# Fitting a helical minibinder to a phosphotransferase IIB surface

A protein surface that mixes exposed hydrocarbon, backbone polar groups and positive charge poses a problem of placement. A binder must cover the nonpolar groups without depriving their polar neighbors of hydrogen bonds, and must suit the charges alongside them. The site considered here, on the bacterial galactitol-specific phosphotransferase enzyme IIB component, presented such a mixture.

Target sequence: MANEVKILVACGSGVATSTVAQEAVKKILADANIPGKILKGSMSEIPLKQNDVDLILTTTNYRKPLEKPCISVFGLISGINEGKIKQSIIDECHKILGE

The starting design was a minibinder of 78 residues arranged in four helices.

Starting sequence: SPQKEPIEYMADLYEMLASPEVVARLKRQNPKLLRDFIREGREFIRKARAAPGLDDEDRANIRKMARAWDRLVRLANQ

Folding the sequences together gives this model.
């Protein structure tokens, strides 16, 4: 089964958004002891890159159909609903790992 | 245009940032990030307006982003 979670962190343009989102996700995985690999990408790259990952995290709303789970992580940037979003990421990672 | 999807996603992002609730939280908890968003949005809009090959949809989305960016700045200054 999966022995690590491959996660696409898809960002819009901008260094501040990308840095904050990626560091927040890294910390979530480390704090929860989740073995994970973060792939970086733009929102435009999601259709191509979704086949390489188990979970997609987006910094803005993505409205096209996807075959992989997708969680908006705008709250990790804004600070709104941060705890709920962290728990959603953890829960989805556990499903992927079969836990 | 190769700019179309990036313009759309950035417009969506800045509309979400430009709310009283988001700005109030950023001012309190991460004011550097708020300043970075203001700087980065301004630069993105400047570059997007100067790009070759914009169609009417692109220009409308740039205006949408610029309005959201202006609102973000006004909220940040309250």

All structures described here, and every gain, loss or neutral result, were estimated by computation rather than measured. Each mutant carried one replacement in the best design so far and was compared with that design.

## p.Leu17Val

Leu17, in the binder's first helix, lay against target Phe74. Its replacement by valine was computed to be strongly unfavorable, and leucine was kept. The mutant could not be placed reliably on the target. Valine is shorter and branches next to the backbone, so it may have both fallen short of the ring and weakened the helix.

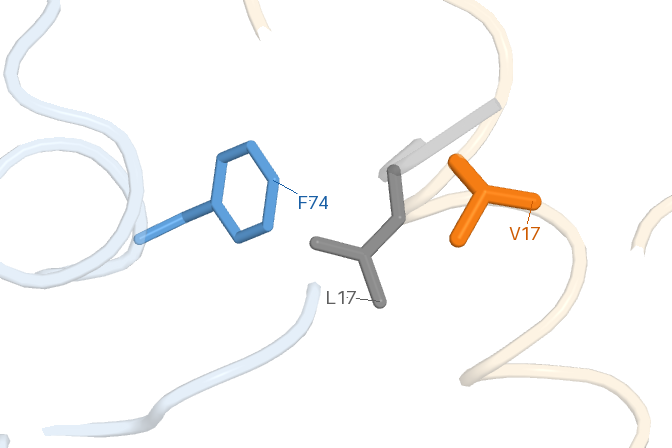
The p.Leu17Val mutant is laid onto the earlier design's pose beside target Phe74, with the old side chain gray, the new one orange and target residues blue. Only one of the repeated predictions is pictured each time, with dashes for its possible hydrogen bonds; the text counts only contacts that most of the models share.

## p.Val22Phe

In the second helix, binder Val22 touched target Phe74, Ser78 and Ile80. Phenylalanine here was computed to be highly unfavorable and was discarded. No dependable model of the complex emerged, but a position already bordered so closely probably lacked room for an aromatic ring.

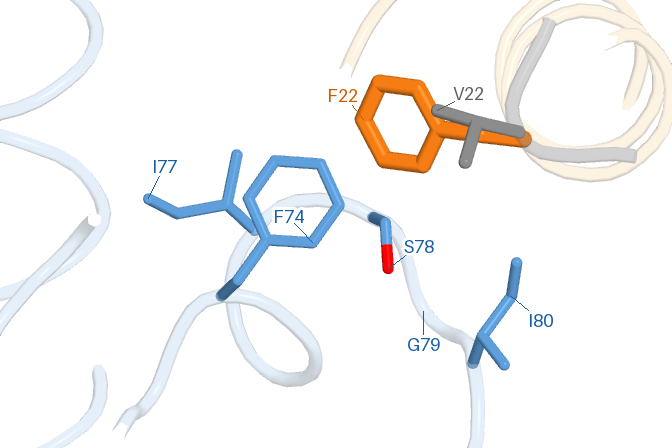
The p.Val22Phe mutant is superimposed on the earlier pose near target Phe74, Ser78 and Ile80.

## p.Glu5His

Histidine replaced binder Glu5, a first-helix residue that formed a salt bridge with target Lys64. The computed effect was very unfavorable, so glutamate stayed. The mutant's binding geometry was uncertain. Histidine is mostly uncharged at neutral pH and presumably could not sustain the attraction to lysine.

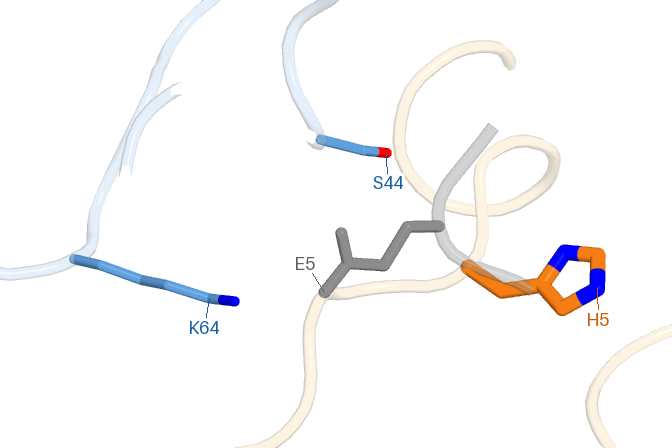
The p.Glu5His mutant is overlaid on the earlier pose with target Ser44 and Lys64.

## p.Arg25Thr

Binder Arg25, in the second helix, rested against target Gly79. Threonine in its place was computed to be favorable, and this mutant became the best design so far.

Thr25 touched both Gly79 and Ile80 of the target. Elsewhere, binder Leu26 met target Ser78, binder Leu33 met target Ile77, and binder Lys64 came near the similarly charged target Arg63. Removing a long cationic side chain may have let the helix settle more closely against the target loop.

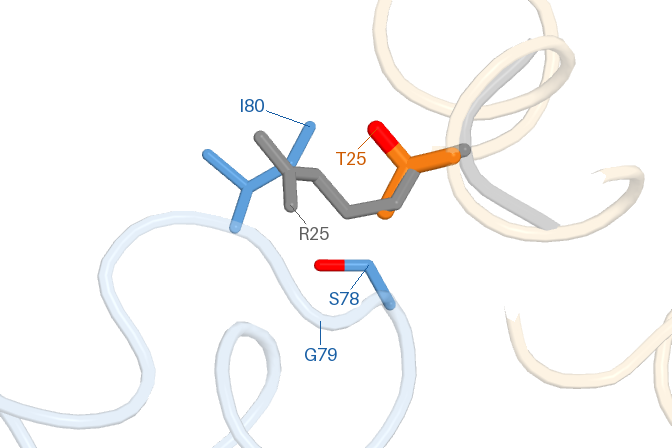
The p.Arg25Thr replacement is shown with target Ser78, Gly79 and Ile80.

## p.Lys64Arg

The binder's own Lys64, in the fourth helix near target Arg63, was changed to arginine. The replacement was computed to be neutral and was not adopted. Arginine made no persistent contact with the target, which suggested that the earlier proximity of positive charges had cost little.

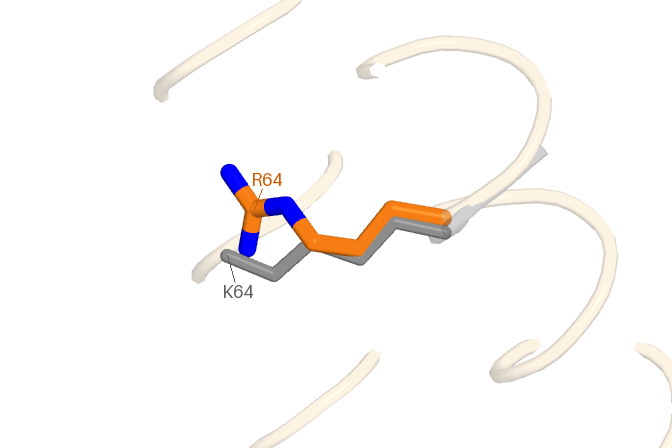
The p.Lys64Arg replacement is shown with no target residue close enough to draw.

## p.Leu26Ser

Serine was substituted for binder Leu26, which contacted target Ser78 from the second helix. This was computed to be strongly unfavorable, and leucine remained. Serine only grazed Ser78, and binder Lys64 no longer lay near target Arg63. The small polar side chain probably left nonpolar surface uncovered.

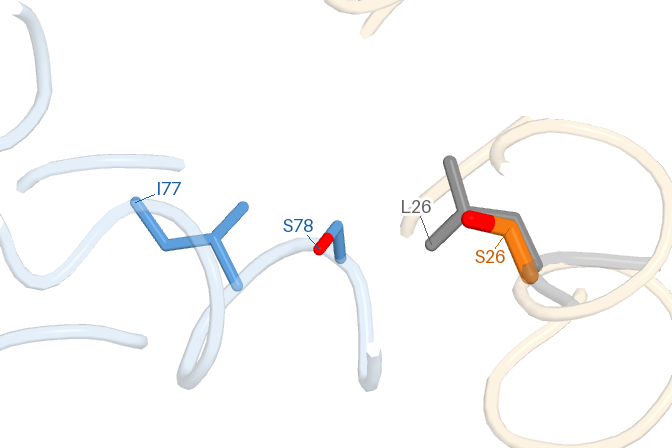
The p.Leu26Ser replacement appears beside target Ile77 and Ser78.

## p.Met10Leu

In the best design so far, Met10 of the first helix lay against target Ser13. Leucine was computed to be highly unfavorable there and was set aside. The complex could not be modelled with confidence. One possible explanation is that flexible, unbranched methionine followed the target loop in a way that forked leucine could not.

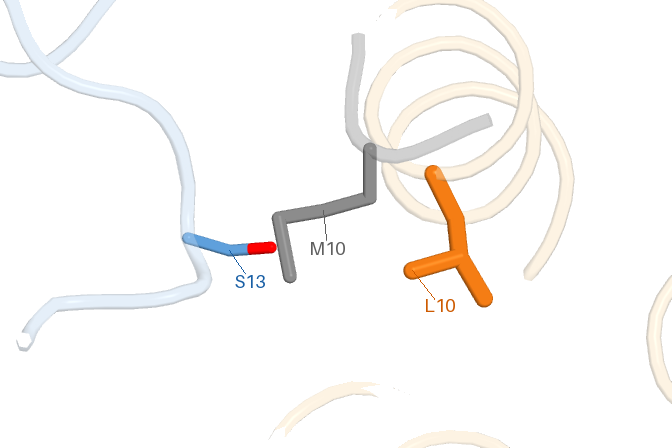
The p.Met10Leu replacement is shown next to target Ser13.

## p.Leu13His

Binder Leu13, another first-helix neighbor of target Phe74, was exchanged for histidine. The computation showed essentially no change, so leucine was retained. Histidine still touched Phe74, also touched target Ser13, and formed hydrogen bonds to target Ser13 and Thr17. Those bonds may merely have repaid the cost of removing a polar ring from water.

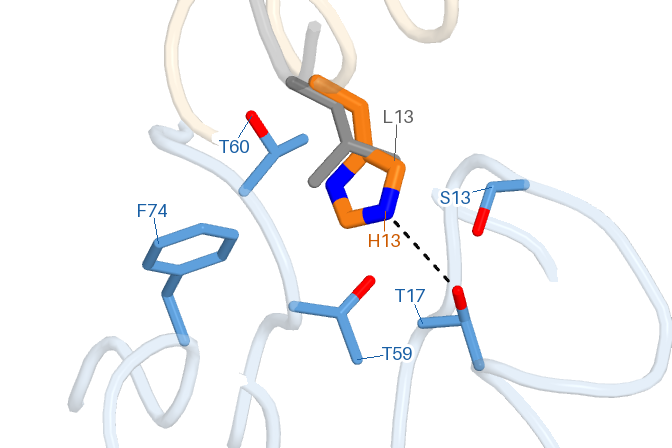
The p.Leu13His replacement is shown among target Ser13, Thr17, Thr59, Thr60 and Phe74.

## p.Glu21Phe

Phenylalanine replaced binder Glu21, which leaned on target Ile80 from the second helix. A large unfavorable effect was computed, and glutamate was kept. No reliable arrangement of the partners was found, so contacts could not explain the result. A hydrophobic neighbor was evidently no guarantee that an aromatic ring would suit the position.

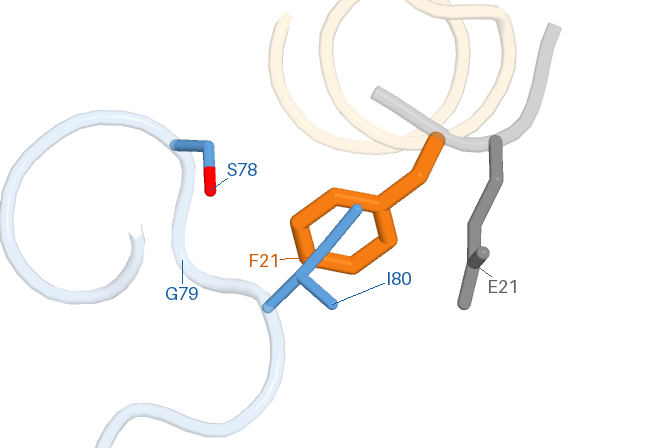
The p.Glu21Phe mutant is laid onto the earlier pose alongside target Ser78, Gly79 and Ile80.

## p.Glu8Met

Binder Glu8, in the first helix, had no lasting contact with the target. Its replacement by methionine was computed to be favorable and was carried forward, making p.Glu8Met/p.Arg25Thr the best design so far.

Met8 lay against target Arg63. Although charged, arginine offers a hydrocarbon stem and a flat guanidinium face for packing. Methionine probably extended the interface over this surface, while binder Asp12 supplied the complementary charge.

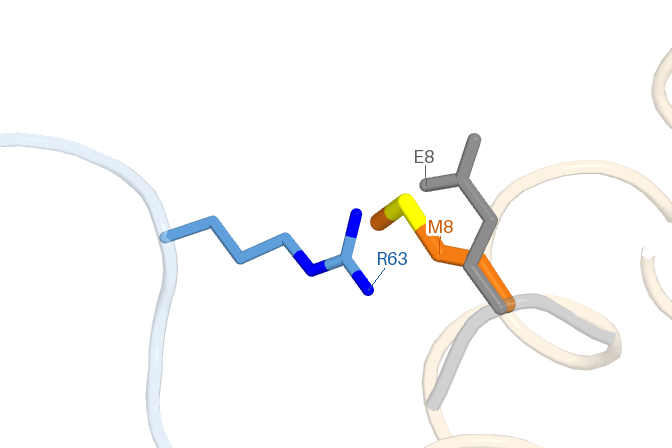
The p.Glu8Met replacement is shown with target Arg63.

## p.Phe44Tyr

Tyrosine added a hydroxyl to binder Phe44, a third-helix residue touching target Ser13. The mutant was computed to be about equivalent and was not retained. The ring still met Ser13, while target Thr60 lost its contact with binder Tyr9 and gained one with binder Leu13. The hydroxyl seemed to be tolerated without adding anything useful.

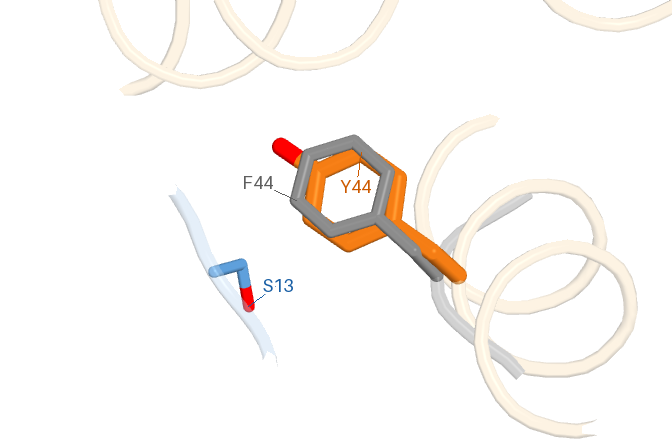
The p.Phe44Tyr replacement appears beside target Ser13.

## p.Gln29Lys

Binder Gln29, in the second helix, only brushed target Gly79 and Glu82. Lysine here was computed to be neutral, and glutamine stayed. Lys29 formed a hydrogen bond to the Gly79 backbone and a salt bridge with Glu82. Competition from water and the cost of ordering a flexible side chain may have cancelled their benefit.

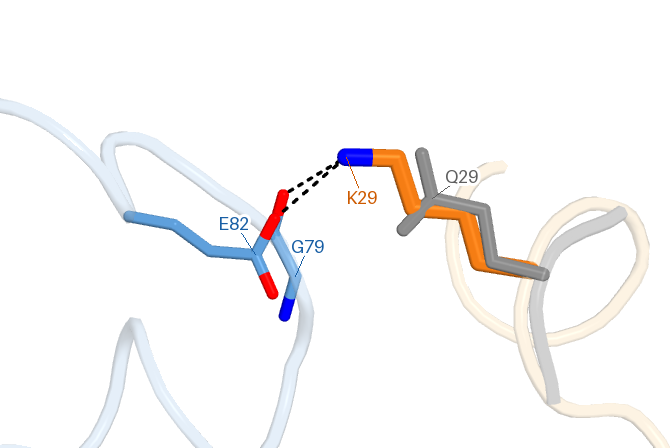
The p.Gln29Lys replacement is shown with target Gly79 and Glu82.

## p.Met16Trp

Binder Met16 spanned target Thr60 and Phe74 from the first helix. Changing it to tryptophan was computed to be very unfavorable, so methionine remained.

Tryptophan kept both partners and also reached target Asn61, while binder Leu13 displaced Tyr9 at target Thr60. That same exchange had accompanied the neutral p.Phe44Tyr, so it was unlikely to explain the loss. Strain from accommodating the rigid indole was a more plausible cause.

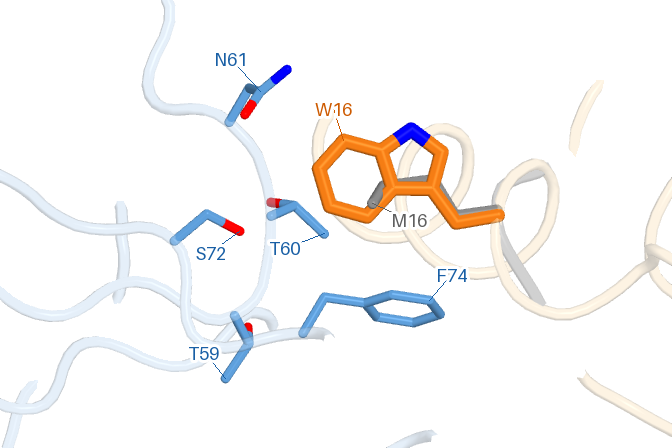
The p.Met16Trp replacement is shown near target Thr60, Asn61 and Phe74.

## p.Arg74Lys

Lysine replaced binder Arg74, a fourth-helix residue without a consistent target partner. The computed effect was negligible, and arginine was kept. Lysine likewise failed to engage the target, and conserving the charge away from the interface presumably altered little.

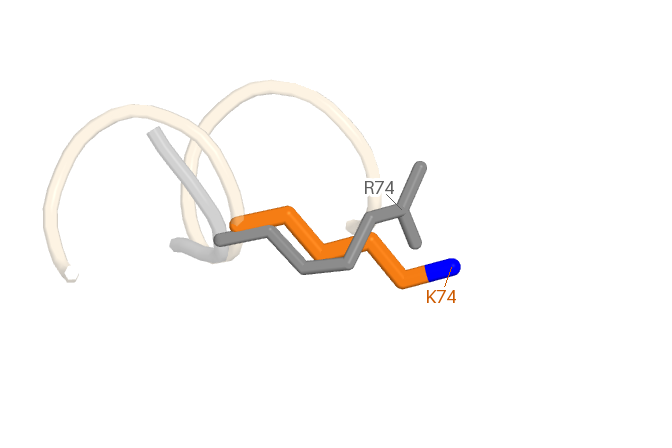
The p.Arg74Lys replacement is shown with no target residue near enough to include.

## p.Leu26Asp

Binder Leu26, the second-helix neighbor of target Ser78, was next changed to aspartate. This replacement was computed to be strongly unfavorable and was dropped. The mutant had no well-defined position on the target. Together with the serine result, this suggested a need for nonpolar bulk at the position.

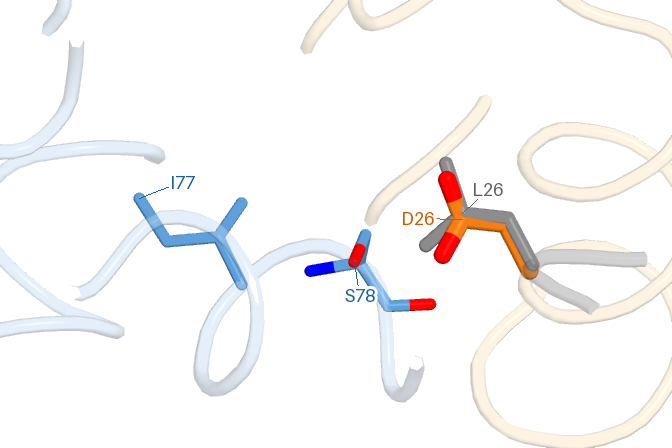
The p.Leu26Asp replacement appears with target Ile77 and Ser78.

## p.Phe37Ile

In the third helix, binder Phe37 contacted target Thr17 and Ile77. Isoleucine was computed to be favorable, and p.Glu8Met/p.Arg25Thr/p.Phe37Ile became the best design so far.

Ile37 kept the contact with Thr17 but not with Ile77, and binder Glu40 ceased to touch target Gly14. These losses did not explain the gain. A smaller hydrophobic side chain may have relieved crowding at the interface or within the binder.

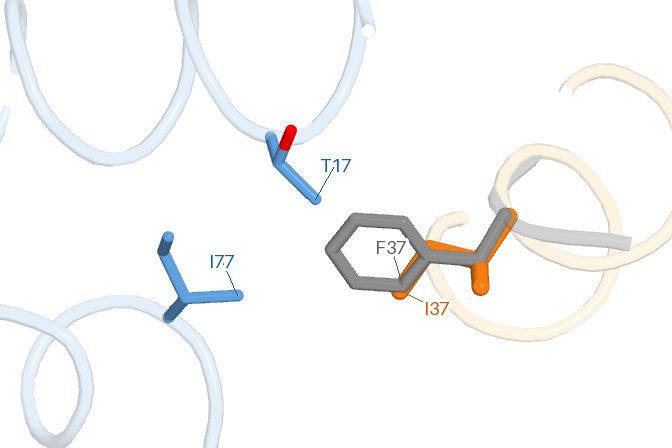
The p.Phe37Ile replacement is shown with target Thr17 and Ile77.

## p.Thr25Asn

Asparagine replaced binder Thr25, which adjoined target Gly79 and Ile80. The computed outcome was about the same, and threonine was retained. Asn25 touched Ile80 and formed a hydrogen bond to the backbone of target Ser78, while binder Leu26 lost its contact with that serine.

Position 25 thus appeared to accept either compact, uncharged residue. The result also hinted that the value of Leu26 went beyond touching Ser78, perhaps to supporting the binder's fold.

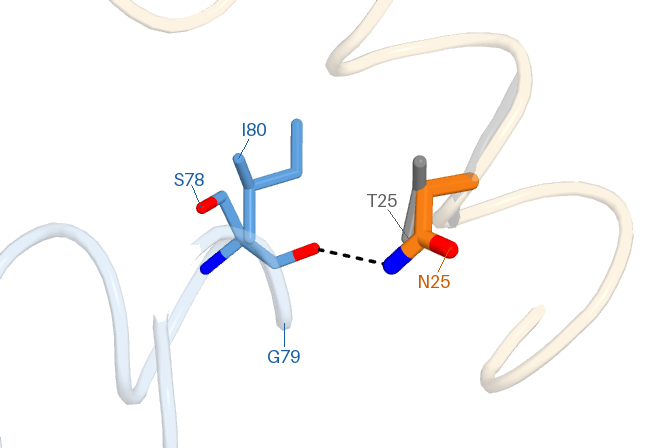
The p.Thr25Asn replacement is shown beside target Ser78, Gly79 and Ile80.

## p.Leu33Asn

Binder Leu33, in the third helix, covered target Ala16 and Val20. Asparagine was computed to be unfavorable and was not adopted. It made only glancing contact with target Ala16, Val20 and Ile77. Binder Asp36 also lost target Ala16, although binder Leu13 gained target Thr17. A polar amide was probably a poor match for this hydrocarbon patch.

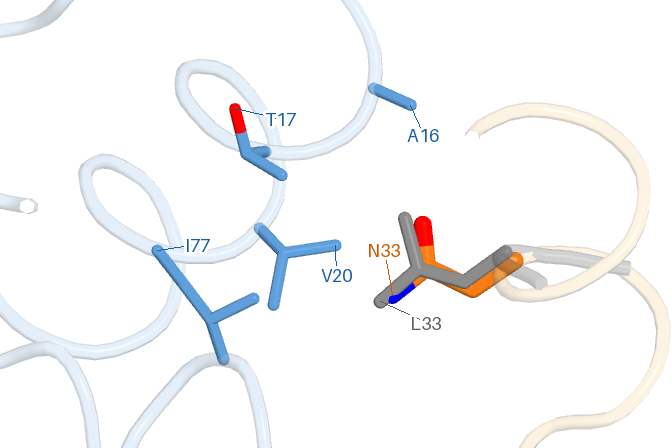
The p.Leu33Asn replacement is shown with target Ala16, Thr17, Val20 and Ile77.

## p.Glu8Met/p.Arg25Thr/p.Phe37Ile

The best design overall combined these three replacements. It was computed to be far more favorable than the start, and its interface was predicted with confidence.

Final sequence: SPQKEPIMYMADLYEMLASPEVVATLKRQNPKLLRDIIREGREFIRKARAAPGLDDEDRANIRKMARAWDRLVRLANQ

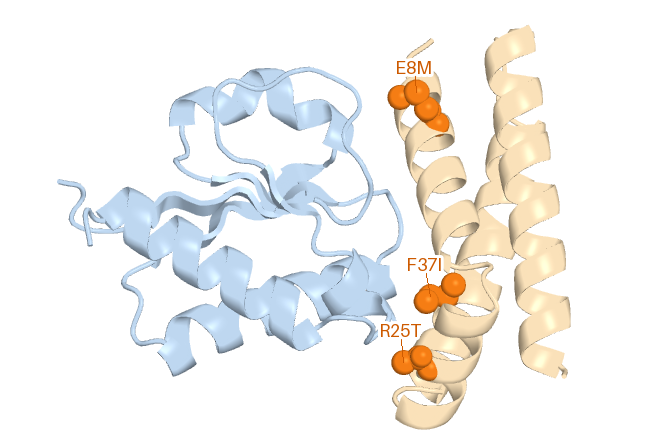
The final complex is shown with the target pale blue, the binder pale orange and the side chains changed by p.Glu8Met/p.Arg25Thr/p.Phe37Ile as orange spheres.

## What the target asked of a binder

The predictions favored a closely fitted nonpolar center, with binder Leu13, Met16, Leu17 and Val22 around target Phe74, although position 13 also accepted histidine. Beside the target segment from Ser78 to Ile80, they favored binder Glu21, a compact uncharged residue at 25 and leucine at 26. Aliphatic side chains at binder positions 33 and 37 suited the target helix bearing Ala16, Thr17 and Val20.

Binder Met10 and an aromatic ring at 44 flanked target Ser13. At the basic edge, the preferred arrangement paired binder Glu5 with target Lys64, and binder Asp12 and Met8 with target Arg63. Binder Tyr9 covered target Met43, Thr60 and Tyr62, and binder Glu40 formed hydrogen bonds to the backbone of target Val15 and Ala16. Tyr9, Asp12 and Glu40 were never varied, so their roles rested on the modelled structure alone.

In the binder, the predictions disfavored large aromatic rings at 16, 21 and 22, small polar or acidic side chains in place of Leu26, an amide at 33 and loss of the acid at 5. Even the conservative changes to leucine at 10 and valine at 17 were costly. New hydrogen bonds or a new salt bridge brought no clear predicted advantage, whereas the gains appeared to come from matching side-chain size and shape to the surface.